# Side-chain changes in a minibinder for a cell division inhibitor

The target is a cell division inhibitor from the Bacteroidota/Chlorobiota group.

Target sequence: MINIKYKSGFYYLKSKQKLNTSLAKSWQFFSNPKNLFKITPKHMNFEILSDFNSMYEGLIIKYRVSPFPFTRVGWTTKITYVEKPFGFIDKQISGPFSFWEHEHKFEEKNKILWAYDVVKFKLPLGFIGRFFGGKIVKYQLKNIFEFRTKQLNKLFKK

Starting binder sequence: NNPGSPESQADLQRKVSVVVDIMGEAMPDLKEGTKDMGDDDEPSPEVEALAAAAYDETYSRAHARYPDELNKLEILVVMIIALHRVLNQ

Computed backbone of the complex, before any changes:
Amino acid sequence: MINIKYKSGFYYLKSKQKLNTSLAKSWQFFSNPKNLFKITPKHMNFEILSDFNSMYEGLIIKYRVSPFPFTRVGWTTKITYVEKPFGFIDKQISGPFSFWEHEHKFEEKNKILWAYDVVKFKLPLGFIGRFFGGKIVKYQLKNIFEFRTKQLNKLFKK
Amino acid sequence: NNPGSPESQADLQRKVSVVVDIMGEAMPDLKEGTKDMGDDDEPSPEVEALAAAAYDETYSRAHARYPDELNKLEILVVMIIALHRVLNQ
């Protein structure tokens, strides 16, 4: 379930999904950014450039990705919050957005794991570009997170 | 084609140039409707409708121009590149 709204200069993407896994296994998967390629569309050619062993506050992660055909962009993020095994937040330091912050939250209720994503982002274009380009970016982000949902269901299917 | 080849890049730029022209024809109402808005202003329903109309016209005409050459995602990337050029003119 993917919802994208615009408020006060920012877009907010929210996703909520049930996973057939434990909190511990969920943390093990999501806290390792090298697993992101498993839930990112293949055509994006997702590539981690950084080397690290564990997630911690202050960790800098560099990626390369092709979010659209004919493009290749670098993206540098920083982990600004970690509460193992319940969640973490990454924030763009350098990349294609004027602002990007992605909160990951994991919650186990009644033997069911819920994975939540909240992405706050702002496009670098002016007002016209933000709304015209925003439709394009919203379409692609929706496709990416729908793919992520499908892949997570496969990876944790019973 | 190899995405990094001179031929592939020239082909991409040609398609971008066509879409820049389409976009320039599709955007006047949106530009007029937003001329007094700042970066943090919230869009009215009227502005959202103008943006949707400009998007739909641009997409439809690009698709009609390249029906067998570009899939939907490729059209969208050409539109982003074209938009960036239009806004920086």
């Amino acid at each position: 379930m993917i919802n994208i709204k615009y408020k006060s200069g920012f877009y907010y993407l929210k996703s909520k999904q049930k996973l057939n896994t434990s909190l511990a296994k969920s943390w093990q998967f999501f806290s390792n950014p090298k697993n992101l390629f498993k839930i990112t569309p293949k055509h994006m050619n997702f590539e981690i450039l950084s080397d690290f062993n564990s997630m911690y506050e202050g960790l800098i992660i560099k990626y390369r990705v092709s979010p659209f055909p004919f493009t290749r962009v670098g993206w540098t993020t920083k982990i600004t919050y970690v509460e193992k095994p319940f969640g973490f937040i990454d924030k763009q330091i350098s990349g294609p957005f004027s602002f990007w912050e992605h909160e990951h939250k994991f919650e186990e209720k009644n033997k069911i794991l819920w994975a939540y994503d909240v992405v706050k982002f702002k496009l670098p274009l002016g007002f016209i570009g933000r709304f015209f380009g925003g439709k394009i970016v919203k379409y692609q982000l929706k496709n990416i997170f729908e793919f992520r949902t499908k892949q997570l269901n496969k990876l944790f299917k019973k | 084609n190899n995405p990094g080849s001179p031929e592939s890049q020239a082909d991409l730029q040609r398609k971008v140039s066509v879409v820049v022209d389409i976009m320039g024809e599709a955007m006047p109402d949106l530009k007029e409707g937003t001329k007094d808005m700042g970066d943090d202003d919230e869009p009215s329903p009227e502005v959202e409708a103008l943006a949707a109309a400009a998007y739909d016209e641009t997409y439809s005409r690009a698709h009609a121009r390249y029906p067998d050459e570009l899939n939907k995602l490729e059209i969208l990337v050409v539109m982003i590149i074209a938009l960036h050029r239009v806004l920086n003119q």

All structures and effects on binding described here are computed predictions, not measurements.

## V47A

What happens to binding if we go with V47A? Very little, by prediction. In the binder's second helix, valine and alanine both just graze target Phe127, which may be why size matters little. Some contacts shift elsewhere, but the starting design remains our baseline, the best design so far.

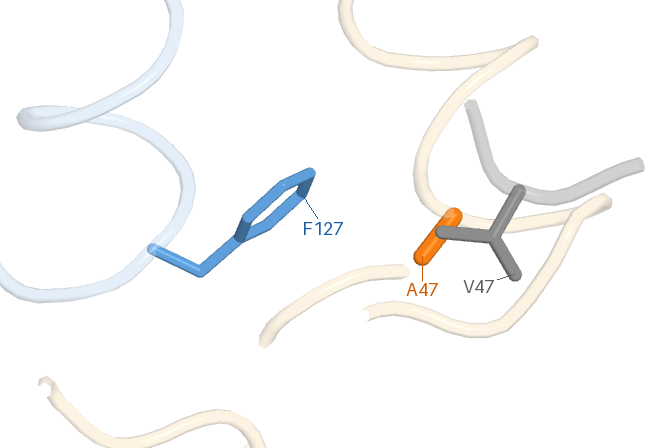
V47A near target Phe127, with the old binder overlaid on the new pose, the old side chain gray, the new one orange and the target blue. Here and below, any dashes link polar atoms that lie close in one sampled model; the description keeps to bonds found in a majority of the models.

## H84K

Does H84K strengthen or weaken the complex? It is predicted to strengthen it. His84, in the binder's third helix, hardly reaches target Leu125, whereas lysine rests against it. Lysine's long hydrocarbon stem plausibly suits this nonpolar neighbor. H84K joins the baseline.

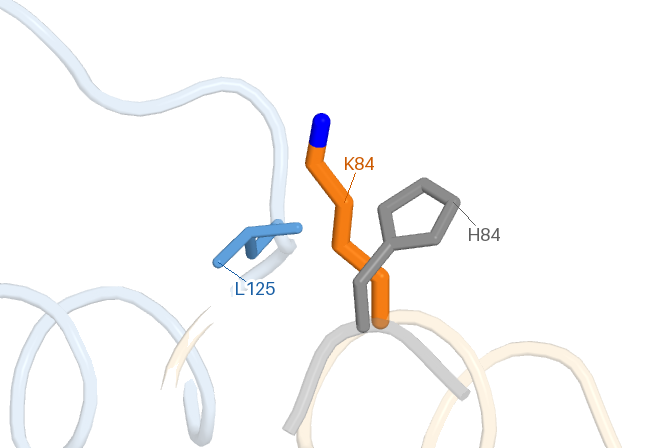
H84K beside target Leu125.

## L76F

Does L76F raise, lower or preserve binding? It lowers predicted binding. Like leucine, phenylalanine at this third-helix position lies against target Ile136 and Tyr139, so the bulkier ring adds no partner. Elsewhere, binder Asp40 loses its salt bridge to target Lys122. The baseline stands.

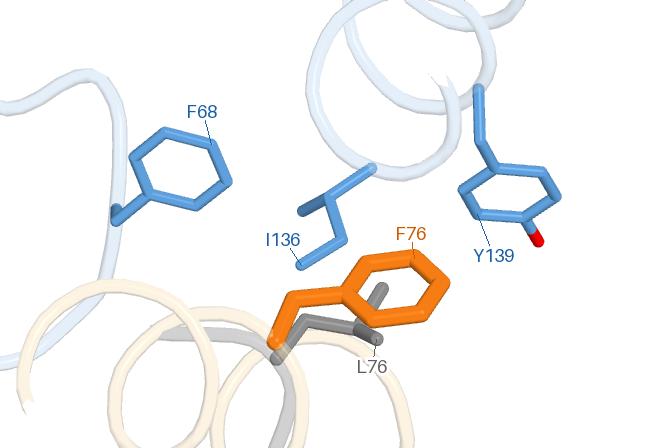
L76F among target Phe68, Ile136 and Tyr139.

## A52S

What does A52S do to the interaction? Nothing notable; the modelled interaction holds. This second-helix position only brushes target Lys135 with either side chain, so the added hydroxyl seems to find little to do. We keep alanine.

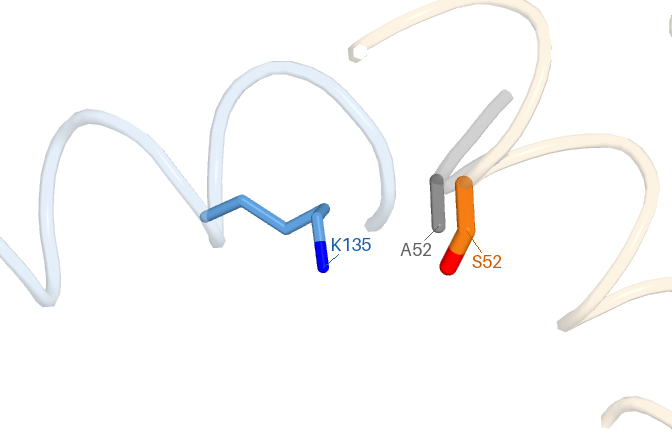
A52S near target Lys135.

## L83F

What happens if we try L83F? Binding is expected to weaken. Leu83, in the binder's third helix, nestles against target Leu125 and Phe132. With phenylalanine, the pose is too uncertain to read contacts from, though the rigid ring may be too bulky here. Leucine stays.

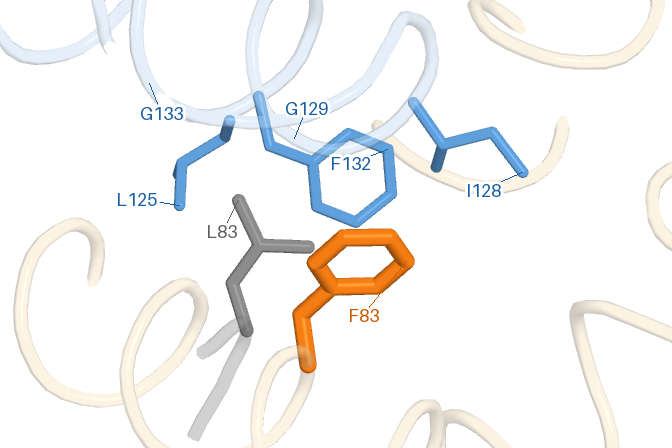
L83F with target Leu125, Ile128, Gly129, Phe132 and Gly133.

## G38A

Does G38A strengthen or weaken the complex? Neither, according to the prediction. Glycine and alanine in this binder loop both skim target Phe127. Binder Met27 and Lys31 pick up target Ile128, while binder Asp40 loses its salt bridge, perhaps an even trade. The baseline is unchanged.

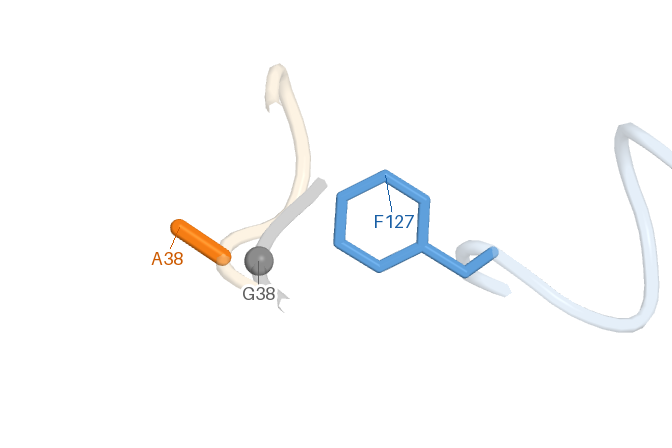
G38A near target Phe127.

## Y55E

Will Y55E raise, lower or preserve binding? It is computed to lower it. From the binder's second helix, Tyr55 leans on target Phe132, Lys135 and Ile136. Glutamate might seem a partner for that lysine, but it yields no reliable pose. Losing the ring's cover of nonpolar surface is a likely cost, and tyrosine remains.

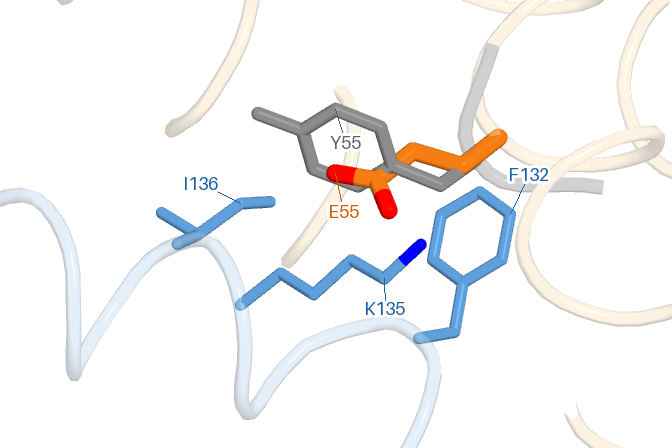
Y55E with target Phe132, Lys135 and Ile136.

## E42F

What does E42F do to the interaction? It loosens the predicted interaction greatly. Glu42, in a binder loop, hydrogen-bonds to target Ser8, including its backbone. Phenylalanine's placement is uncertain, but its side chain cannot make those bonds, which may explain the loss. We keep glutamate.

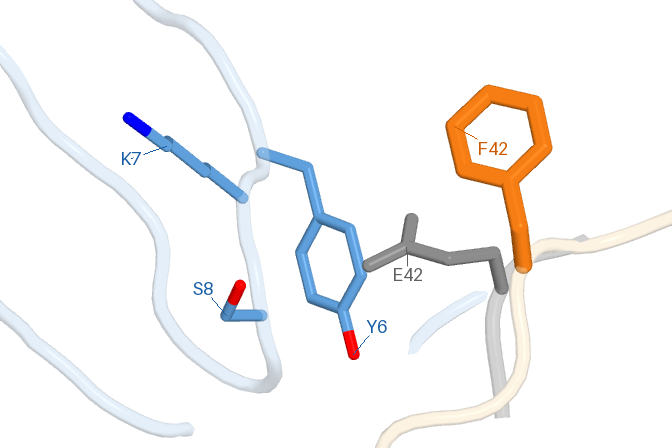
E42F beside target Tyr6, Lys7 and Ser8.

## P43R

What happens to binding with P43R? It gets weaker in the prediction. Binder Pro43 sits against target Tyr6 and Phe131, and the arginine variant cannot be placed with confidence. Proline may both steady the loop and suit these aromatic rings better than a flexible, charged side chain. It stays.

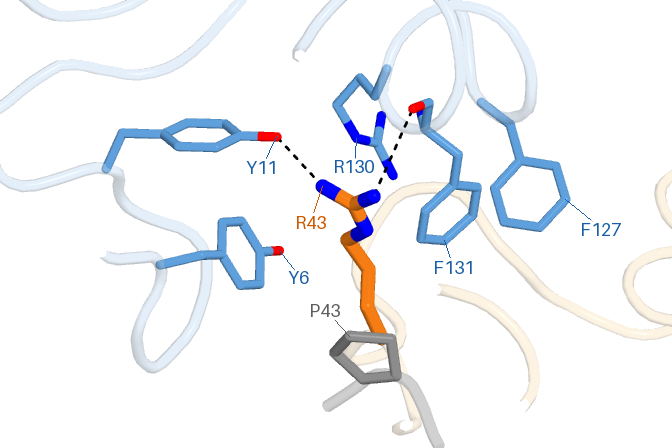
P43R among target Tyr6, Tyr11, Phe127, Arg130 and Phe131.

## L76Q

Does L76Q strengthen or weaken the complex? It strengthens the modelled complex considerably. Glutamine keeps leucine's contact with target Ile136 but leaves Tyr139. Elsewhere, binder Met27 meets target Ile128, binder Asp41 gains a backbone hydrogen bond with target Arg130, and binder Glu42 bonds to target Tyr6 while releasing the Ser8 backbone. Binder Thr34 and Pro43 part from target Phe127 and Phe131, respectively.

Taken with L76F, this suggests that the position prefers a flexible polar side chain to a larger nonpolar one, although local contacts alone do not explain so large a gain. L76Q joins H84K in the baseline.

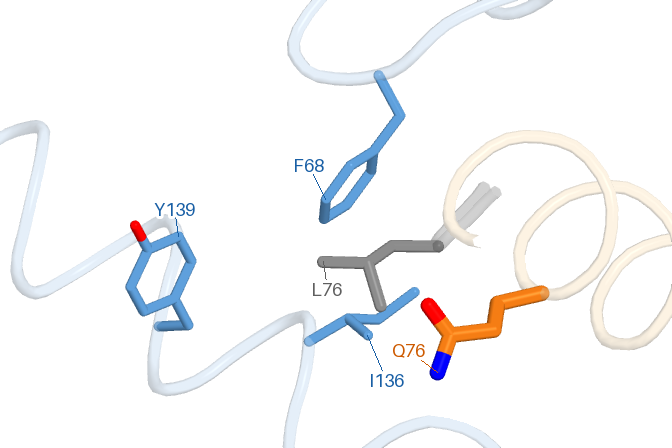
L76Q among target Phe68, Ile136 and Tyr139.

## A51V

Does A51V raise, lower or preserve binding? Predicted binding falls. Both side chains reach target Phe127 and Phe131 from the second helix, but the contacts just gained by binder Met27, Asp41 and Glu42 disappear. Despite new packing elsewhere, branched valine may nudge the partners out of their close fit. Alanine stays.

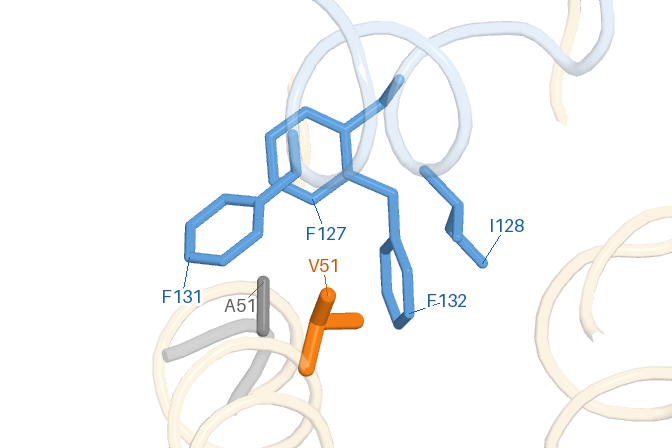
A51V with target Phe127, Ile128, Phe131 and Phe132.

## I80L

What does I80L do to the interaction? It is predicted to tighten it. In the third helix, leucine retains isoleucine's contacts with target Gly133 and Ile136 and adds Phe132. Moving the branch farther from the backbone apparently improves the fit without adding bulk. I80L enters the baseline.

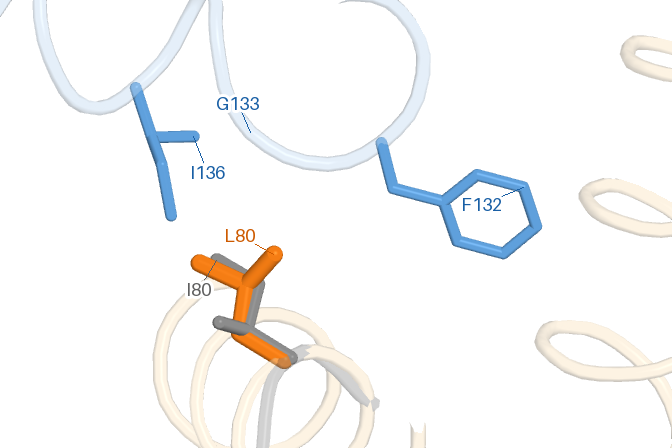
I80L against target Phe132, Gly133 and Ile136.

## A51E

What happens if we go with A51E? Computed binding gets much weaker. Alanine touches target Phe127 and Phe131, while glutamate keeps only Phe131. Among other shifts, binder Leu80 loses target Phe132 and Gly133. As with valine, space seems limited, and a charge beside these rings probably adds a penalty. The baseline holds.

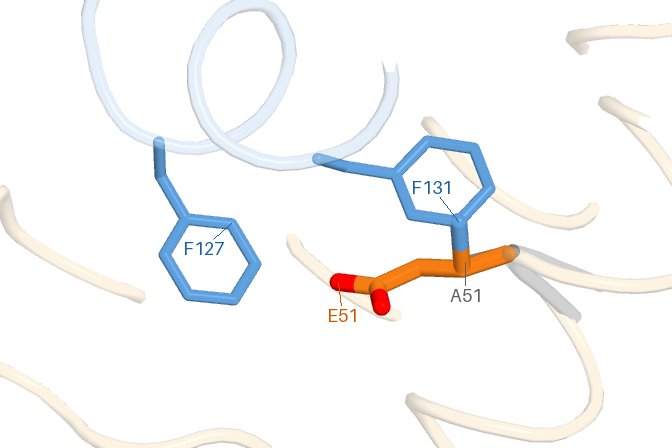
A51E near target Phe127 and Phe131, with the old binder overlaid on the new pose.

## E48Y

Does E48Y strengthen or weaken the complex? It is expected to weaken it. Glu48, in the binder's second helix, scarcely meets target Phe127 and Phe131, whereas tyrosine settles against both. However, binder Asp41 and Glu42 lose their hydrogen bonds to target Arg130 and Tyr6, which may outweigh the added packing. Glutamate remains.

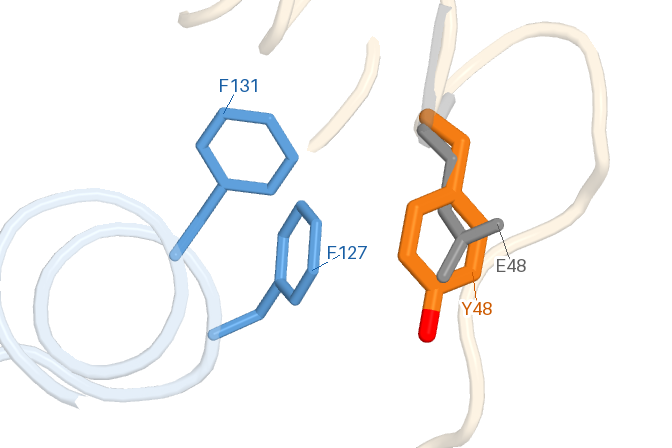
E48Y beside target Phe127 and Phe131.

## L73Y

Will L73Y raise, lower or preserve binding? It lowers modelled binding. Leu73, in the binder's third helix, contacts target Pro69. Tyrosine instead meets target Phe68 and Tyr139 and hydrogen-bonds to Gln140. Binder Glu74 and Val77 also lose target Pro69, so a poorer hold on that loop may be the cost. We keep leucine.

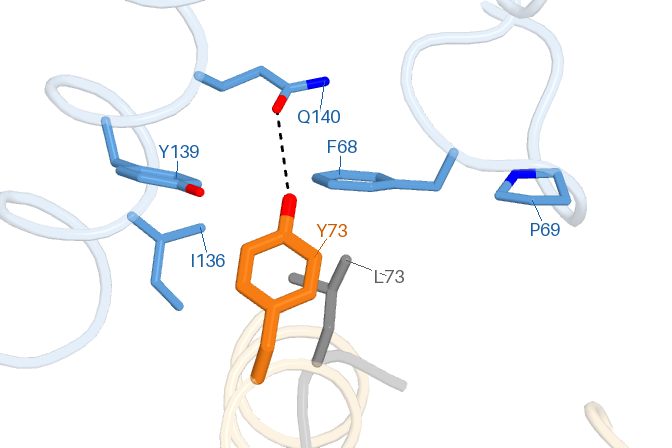
L73Y among target Phe68, Pro69, Ile136, Tyr139 and Gln140.

## P3D

What does P3D do to the interaction? Nothing notable is predicted. Neither proline nor aspartate in this loop near the binder's N-terminus makes lasting contact with the target. The change is not carried forward.

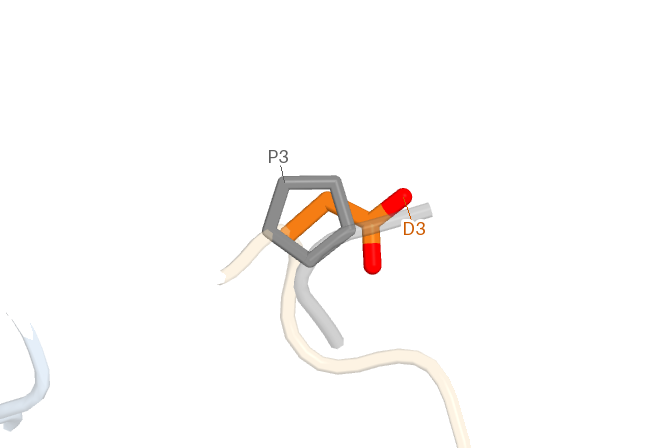
P3D, with no target residue close enough to draw.

## What this target wants from a binder

The best variant is H84K/L76Q/I80L, predicted to bind far better than the start, with a confidently modelled interface.

Final binder sequence: NNPGSPESQADLQRKVSVVVDIMGEAMPDLKEGTKDMGDDDEPSPEVEALAAAAYDETYSRAHARYPDELNKLEIQVVMLIALKRVLNQ

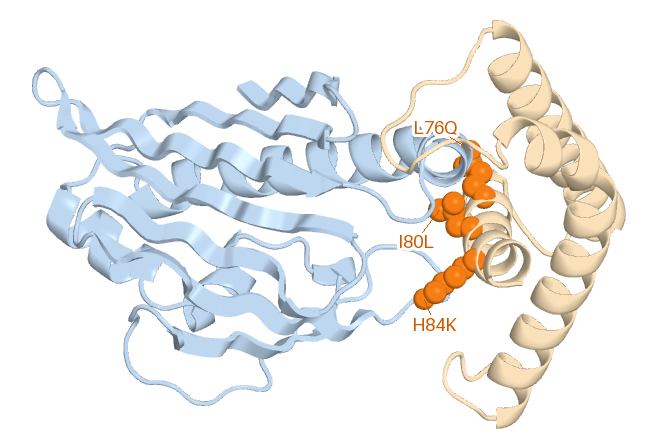
The final complex, with the target pale blue, the binder pale orange and the H84K/L76Q/I80L side chains as orange spheres.

The predictions favor nonpolar cover for the target's helical surface at Phe127, Ile128, Phe131, Phe132 and Ile136. On the binder, that means small Ala51, aromatic Tyr55, and leucines at 80 and 83, accompanied by polar Gln76 and Lys84. Binder Leu73 and Val77 supply aliphatic packing for the target loop around Pro69.

They also favor a polar binder loop, where Asp40 pairs with target Lys122, Asp39 and Asp41 make backbone hydrogen bonds with target Arg130, and Glu42 bonds to target Tyr6, with proline kept at binder position 43.

The predictions argue against aromatic rings at binder positions 42, 48, 73, 76 and 83, added bulk or charge at 51, arginine at 43 and glutamate at 55. Extra local contacts appear worthwhile only when the rest of the interface holds up.